Student: The target is a DUF6894 domain-containing protein from Sphingomonadales: MPHFHFHVSNGTGETRDEEGVDLPDLDAAHARALSGIRSILREELGRGVLDFGGMIRITDPQGRLVREVPFDSAVEVRRSGRPR

The starting nanobody is: QVQLVESGGGLVQPGGSLRLSCAASGFPPGRFRNIEMGWFRQAPGQGLEAVAAIGGGGGSTYYADSVKGRFTISRDNSKNTLYLQMNSLRAEDTAVYYCAALDDDDEGDPVLILYWGQGTLVTVSS

Here is the predicted structure of the unmutated complex.
Amino acid sequence: MPHFHFHVSNGTGETRDEEGVDLPDLDAAHARALSGIRSILREELGRGVLDFGGMIRITDPQGRLVREVPFDSAVEVRRSGRPR
Amino acid sequence: QVQLVESGGGLVQPGGSLRLSCAASGFPPGRFRNIEMGWFRQAPGQGLEAVAAIGGGGGSTYYADSVKGRFTISRDNSKNTLYLQMNSLRAEDTAVYYCAALDDDDEGDPVLILYWGQGTLVTVSS
Repeated sequence: MPHFHFHVSNGTGETRDEEGVDLPDLDAAHARALSGIRSILREELGRGVLDFGGMIRITDPQGRLVREVPFDSAVEVRRSGRPR
Repeated sequence: QVQLVESGGGLVQPGGSLRLSCAASGFPPGRFRNIEMGWFRQAPGQGLEAVAAIGGGGGSTYYADSVKGRFTISRDNSKNTLYLQMNSLRAEDTAVYYCAALDDDDEGDPVLILYWGQGTLVTVSS
């Protein structure tokens, strides 16, 4: 199974994923990155943070960038409105 | 479909109190209690500022330094309602206050939905 690392990046720096995880393919890695972003955003809202400017960088074991998954690709904004 | 409706804003003297409410509708039964929610505000000509937040499940809370000790966030899961009790109000608290919630997409999409209210105006003036 391919091995992927999921590094979290925001405006202040990067949190590195030193251990990584084995996943079947890049589509699985992308889905895991989206799941991780959703967890981060929920935790951040609970701490008064609403910042979609971050991303997860998916790398191989050699540190080669495989994909970037922006936080804002994991969230849809809906404005509550009343008809009128 | 989910809606957030804020109420309770108005004109108040410095040192006064207001309680804001955010009524949520359209969530599946029992989901509201686990949803991360918060209050944000925007003063005229300023950017958006986080005021207070409350976590799902465990009820952990956050307050901006500017409001600690004066504001209290709470929720009533039986009424699907989020509250902000604002005491010792100051002129710098004047803003439009917005309610926000993060929840999963019901369609099984891998994205979160950020729900955002229309806002309620709080004016603190002599």

Tutor: Every effect described here rests on how a predictive model rates the interface, so structures and outcomes alike are computed, not measured.

Student: Numbering each chain sequentially, what does A101->L + L112->Y + L114->F do in the nanobody's CDR3?

Tutor: It is predicted to weaken binding greatly. In the starting design, binder L112 packs against target R38, L41 and R42, and binder L114 against target L50, F52 and V77. Both also form backbone hydrogen bonds along the target's A74 to R78 stretch, while binder A101 has no steady contact. Aromatic rings may be too bulky here, but the mutant has no reliable pose to show this. The start remains the running best.

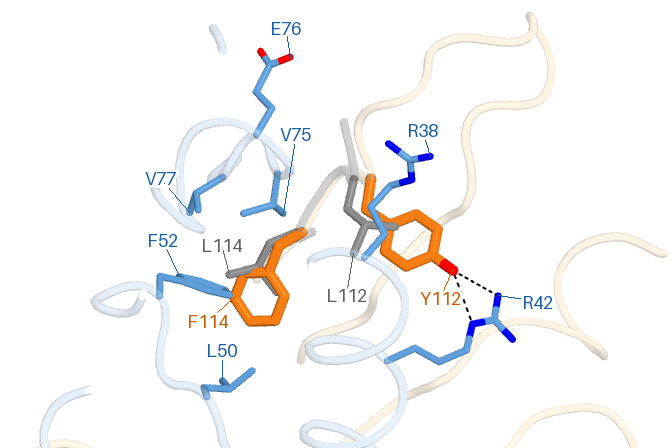
Binder L114->F + L112->Y near target R38, R42, L50, F52 and V77, with old side chains gray, new ones orange and target residues blue. Only one of the repeated predictions is pictured each time, with dashes for its possible hydrogen bonds; the description keeps to bonds found in a majority of the models.

Student: What about I35->L + M37->L + I113->H?

Tutor: Predicted binding weakens. In CDR1, position 35 has no steady contact either way, and position 37 loses only a faint touch on target L45. Binder I113 lies against target E76 and R78, whereas histidine keeps just E76. Binder L112 also loses target R42. The lost packing may outweigh new salt bridges from binder D104 and D106 to target R38.

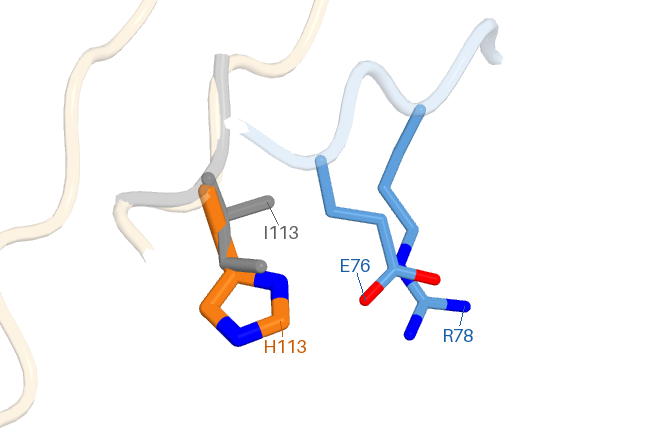
Binder I113->H beside target E76 and R78.

Student: And G55->D + I113->R?

Tutor: This pair is also predicted to weaken binding. Binder G55, in CDR2, has no steady contact to lose. Arginine at 113 could attract target E76 but repel target R78. The mutant cannot be placed with confidence, so that remains a guess.

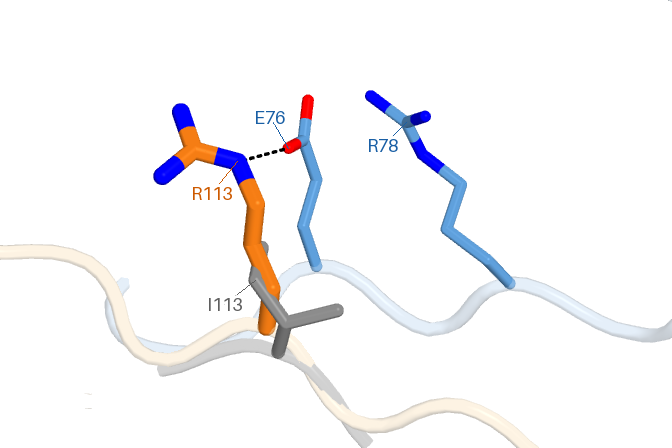
Binder I113->R with target E76 and R78.

Student: How does E36->N + D104->W + V111->F fare?

Tutor: Weaker binding is predicted. In the running best, binder E36 in CDR1 and D104 in CDR3 both form salt bridges with target R42, and binder V111 rests on target A74. Removing both negative charges plausibly leaves that arginine poorly matched, though there is no trustworthy pose to check.

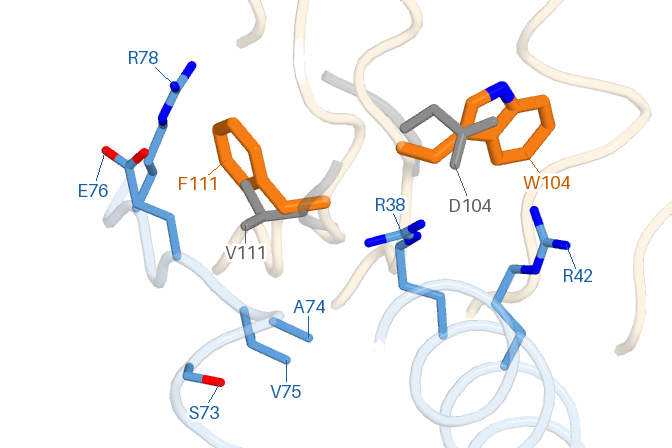
Binder V111->F + D104->W near target R38, R42, A74 and V75.

Student: What happens with E36->D + G55->M + V111->I?

Tutor: It is predicted to strengthen binding greatly and becomes the running best, so all three mutations carry forward. The shorter D36 keeps the salt bridge to target R42, and I111 still rests on target A74. Binder M55 reaches target L45 and G46, where glycine offers no side chain, although binder W116 loses a hydrogen bond to target S80. The added hydrophobic packing is an appealing explanation, but the mutations arrive together and none can take sole credit.

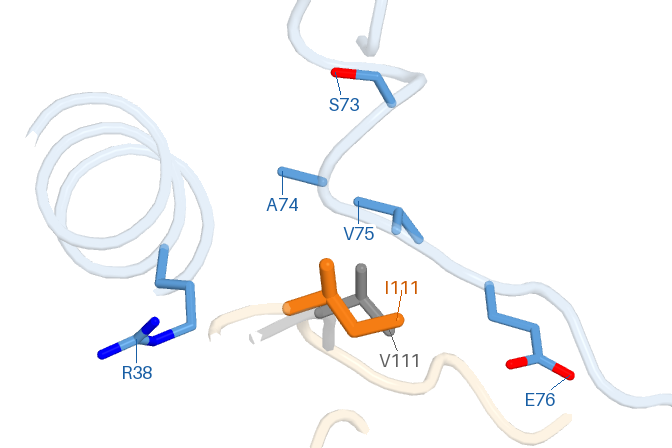
Binder V111->I near target S73, A74 and V75.

Student: What does Y62->H + D103->E + I113->Y do?

Tutor: Predicted binding weakens sharply. In the running best, Y62 of CDR2 lies against target R47 and G48, binder D103 only grazes target R42, and binder I113 spans target E76 and R78. A smaller ring at 62 or a bulkier residue at 113 might fit poorly, but the mutant's placement is too uncertain to tell.

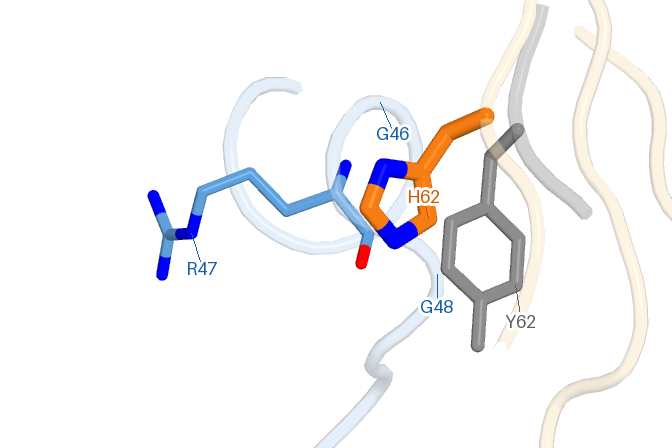
Binder Y62->H with target G46, R47 and G48.

Student: And I35->A + P110->G?

Tutor: This mutant is predicted to strengthen binding, and both mutations join the running best. Binder position 35 still has no steady contact. In CDR3, glycine gives up proline's packing on target L34 but keeps the backbone hydrogen bond to target R38. These contacts do not explain the gain, though a more flexible loop might settle better.

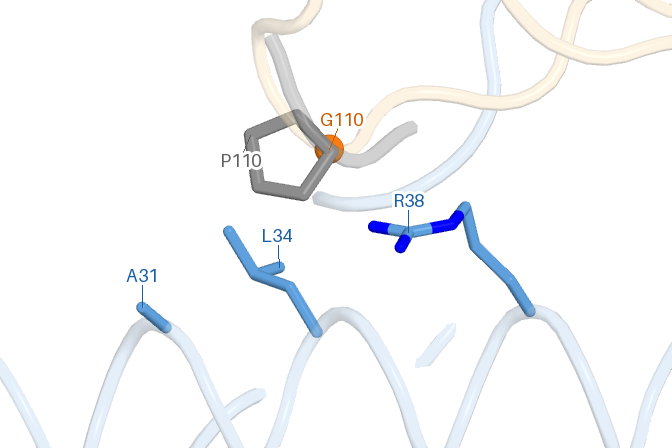
Binder P110->G near target A31, L34 and R38.

Student: How about Y62->Q + Y115->D?

Tutor: Much weaker binding is predicted. Binder Q62 touches target G46 in place of R47 and G48. In CDR3, D115 still lies against target R78 but forms no salt bridge despite its charge. Binder framework residues W116 and Q118 also lose packing on target R79 and S80, respectively. Tyrosine's broad face suits arginine side chains, so losing both rings may be the cost.

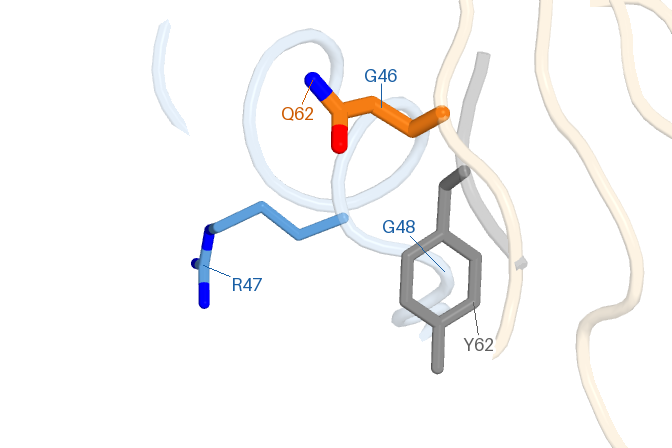
Binder Y62->Q beside target G46, R47 and G48.

Student: What comes of N34->E + L102->Q + I111->A?

Tutor: It is predicted to weaken binding severely. In the running best, binder N34 and L102 each make a backbone hydrogen bond with target R42. L102 also packs on target R42 and L45, and binder I111 on target A74 and V75. No dependable pose emerges, but polar glutamine and small alanine would both be expected to reduce hydrophobic contact.

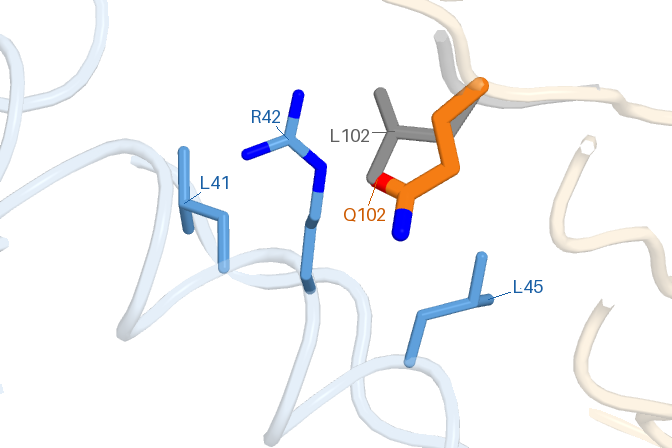
Binder L102->Q with target L41, R42 and L45.

Student: And D104->L + G110->T + Y115->D?

Tutor: Again, predicted binding is far weaker. Leucine cannot replace the salt bridge from binder D104 to target R42, threonine may restrict the backbone that bonds to target R38, and aspartate removes the ring lying on target R78. These are inferences from the old contacts, since the new pose is uncertain.

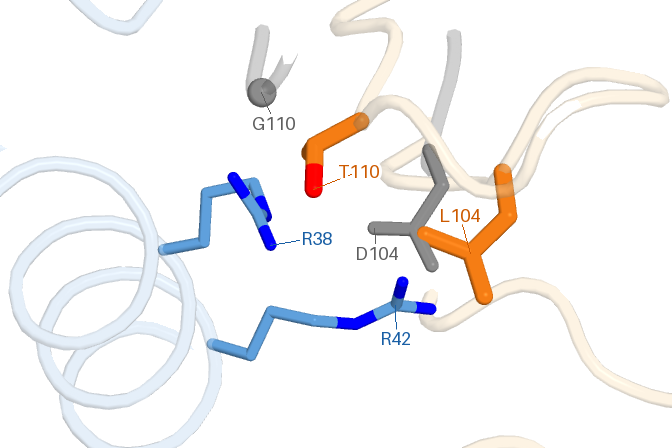
Binder G110->T + D104->L, overlaid on the earlier design's pose, near target R38 and R42.

Student: What does N34->E + D103->T + I113->N do?

Tutor: Predicted binding is essentially unchanged, so the running best stays. Binder E34 keeps the backbone hydrogen bond with target R42. Binder D103 forms a salt bridge with that arginine in the current running best, while threonine only brushes it. Binder N113 trades packing on target E76 and R78 for a hydrogen bond to R78. Elsewhere, binder G110 loses its bond to target R38, while binder D104 and I111 gain packing on target R38 and L34, respectively. The gains and losses may cancel.

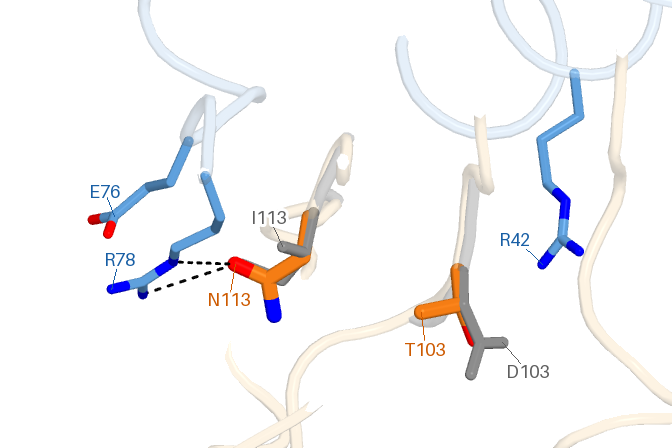
Binder I113->N + D103->T with target R42, E76 and R78.

Student: How does G110->I + I113->E fare?

Tutor: The pair is predicted to weaken binding greatly. Yet binder I110 packs on target A31 and L34, binder E113 forms a salt bridge with target R78, and binder A53 reaches target L45. What disappears is position 110's backbone hydrogen bond to target R38 and isoleucine's packing at 113. Those losses, or a stiffer loop, may matter more, but the contacts do not readily explain so large a drop.

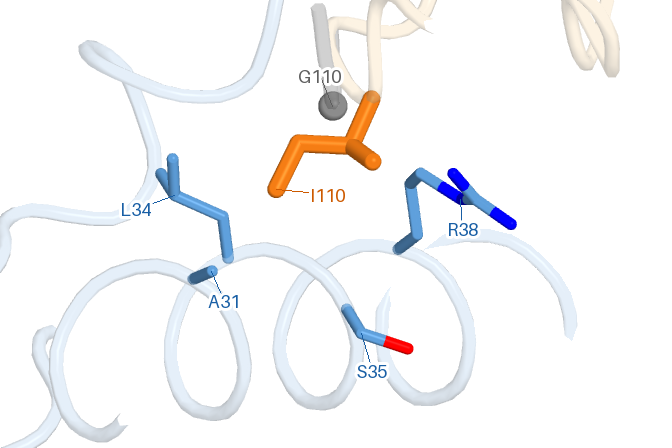
Binder G110->I near target A31, L34, S35 and R38.

Student: What about N34->M + L112->V?

Tutor: Binding is predicted to weaken. Binder M34 loses the backbone hydrogen bond with target R42 and hardly meets it. Binder V112 keeps its backbone pairing and its packing on target R38 and V75, but no longer reaches L41 or R42, suggesting that valine is too short. Binder L102 picks up target L41, while binder L114 loses target L50.

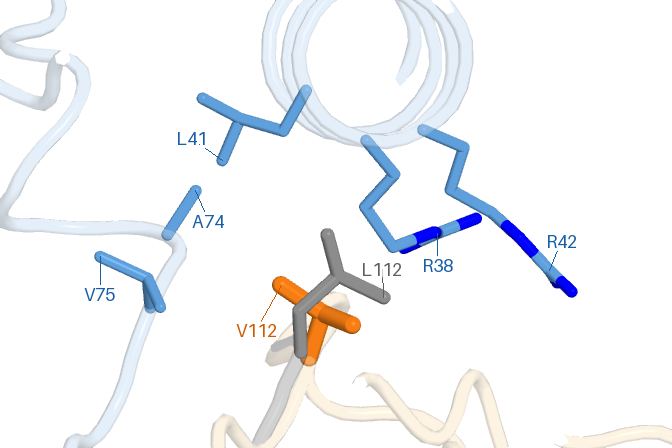
Binder L112->V among target R38, L41, R42, A74 and V75.

Student: And Y62->W + L112->Y?

Tutor: The prediction is for far weaker binding. Binder W62 keeps target R47 and G48, adding contact with G46 and a hydrogen bond to R47's backbone. Binder Y112 retains its backbone pairing but packs only on target R38, losing L41, R42 and V75. Target R42 gains contact with binder M55, but loses binder L102's packing and the salt bridges from D103 and D104. Tyrosine may be too large for a site where valine seems too small. It also appears in the first mutant, though never alone.

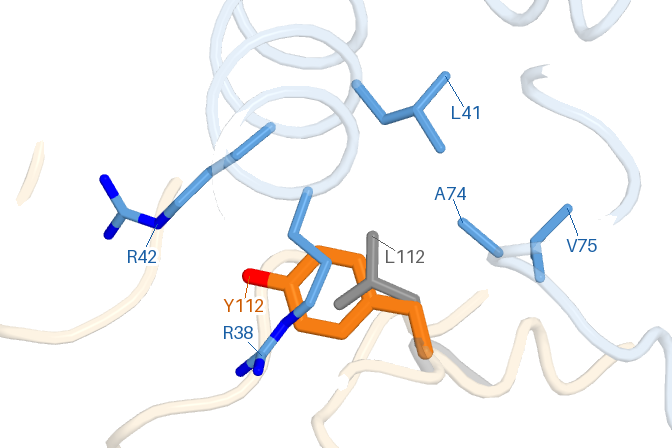
Binder L112->Y among target R38, L41, R42, A74 and V75.

Student: What happens with Y62->E + Y115->R?

Tutor: Predicted binding weakens steeply. Binder E62, like glutamine earlier, touches target G46 instead of R47 and G48. Binder R115 replaces ring packing with a positive charge close to target R78, which probably repels it. The salt bridge from binder D103 to target R42 goes too.

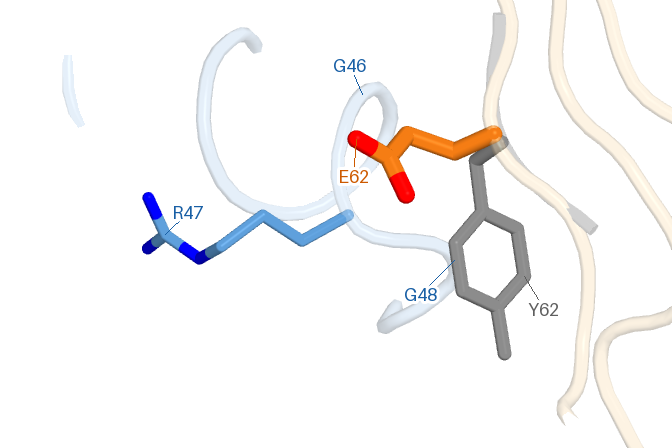
Binder Y62->E near target G46, R47 and G48.

Student: How about N34->Y + M55->S + I113->H?

Tutor: It is predicted to weaken binding. Binder Y34 preserves the backbone hydrogen bond with target R42, but S55 loses the packing on target L45 and G46, and H113 again loses target R78. Binder D103 and D104 also lose their salt bridges to target R42. This fits a useful role for methionine at 55 without isolating it.

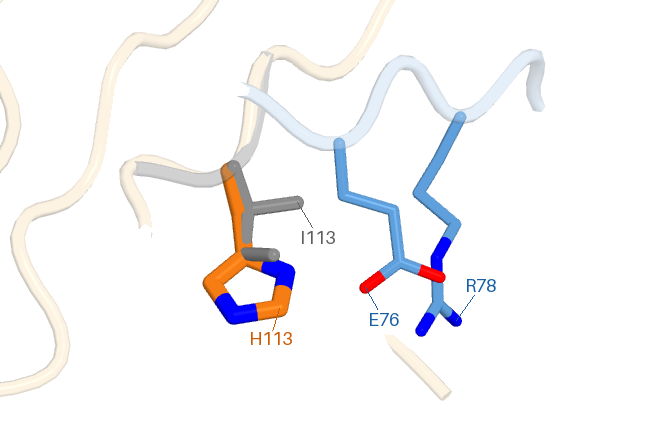
Binder I113->H with target E76 and R78.

Student: Which design comes out best overall?

Tutor: The one carrying I35->A + E36->D + G55->M + P110->G + V111->I, which has a confidently modelled interface and is predicted to bind far more strongly than the start. Its sequence is: QVQLVESGGGLVQPGGSLRLSCAASGFPPGRFRNADMGWFRQAPGQGLEAVAAIMGGGGSTYYADSVKGRFTISRDNSKNTLYLQMNSLRAEDTAVYYCAALDDDDEGDGILILYWGQGTLVTVSS

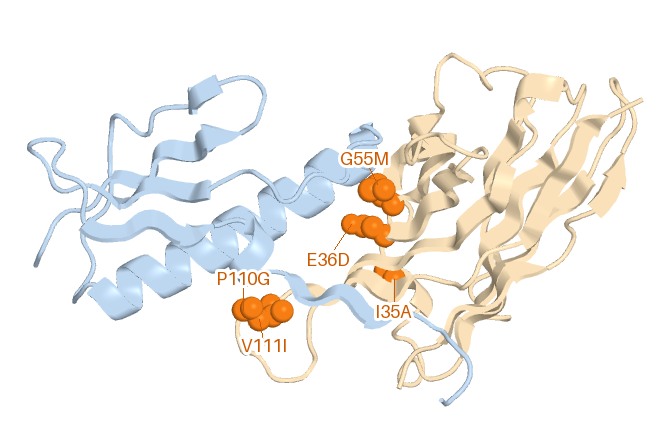
The whole final complex, with the target pale blue, the binder pale orange and side chains that differ from the start as orange spheres.

Student: What does this target want from a binder?

Tutor: The predictions favor a binder strand, through L112, L114 and W116, that pairs backbone to backbone with the target from A74 to S80. Leucine suits 112, reaching the target helix at R38, L41 and R42, and also 114, against target L50, F52 and V77. They favor acidic side chains at binder 36, 103 and 104 around target R42, although 103 appears replaceable, and hydrophobic ones at binder 40, 55 and 102 around target L45. Tyrosines at binder 62 and 115 suit target R47 and R78, respectively. The favored CDR3 also has glycine at 110 and isoleucines at 111 and 113, with asparagine tolerated at 113 in one combination.

The predictions disfavor mutants that resize binder L112, make 102 polar, replace either tyrosine or strip several acidic partners from target R42. An added salt bridge is no guarantee of improvement when packing is lost. Since every mutant combines mutations, each preference at a single position remains an inference.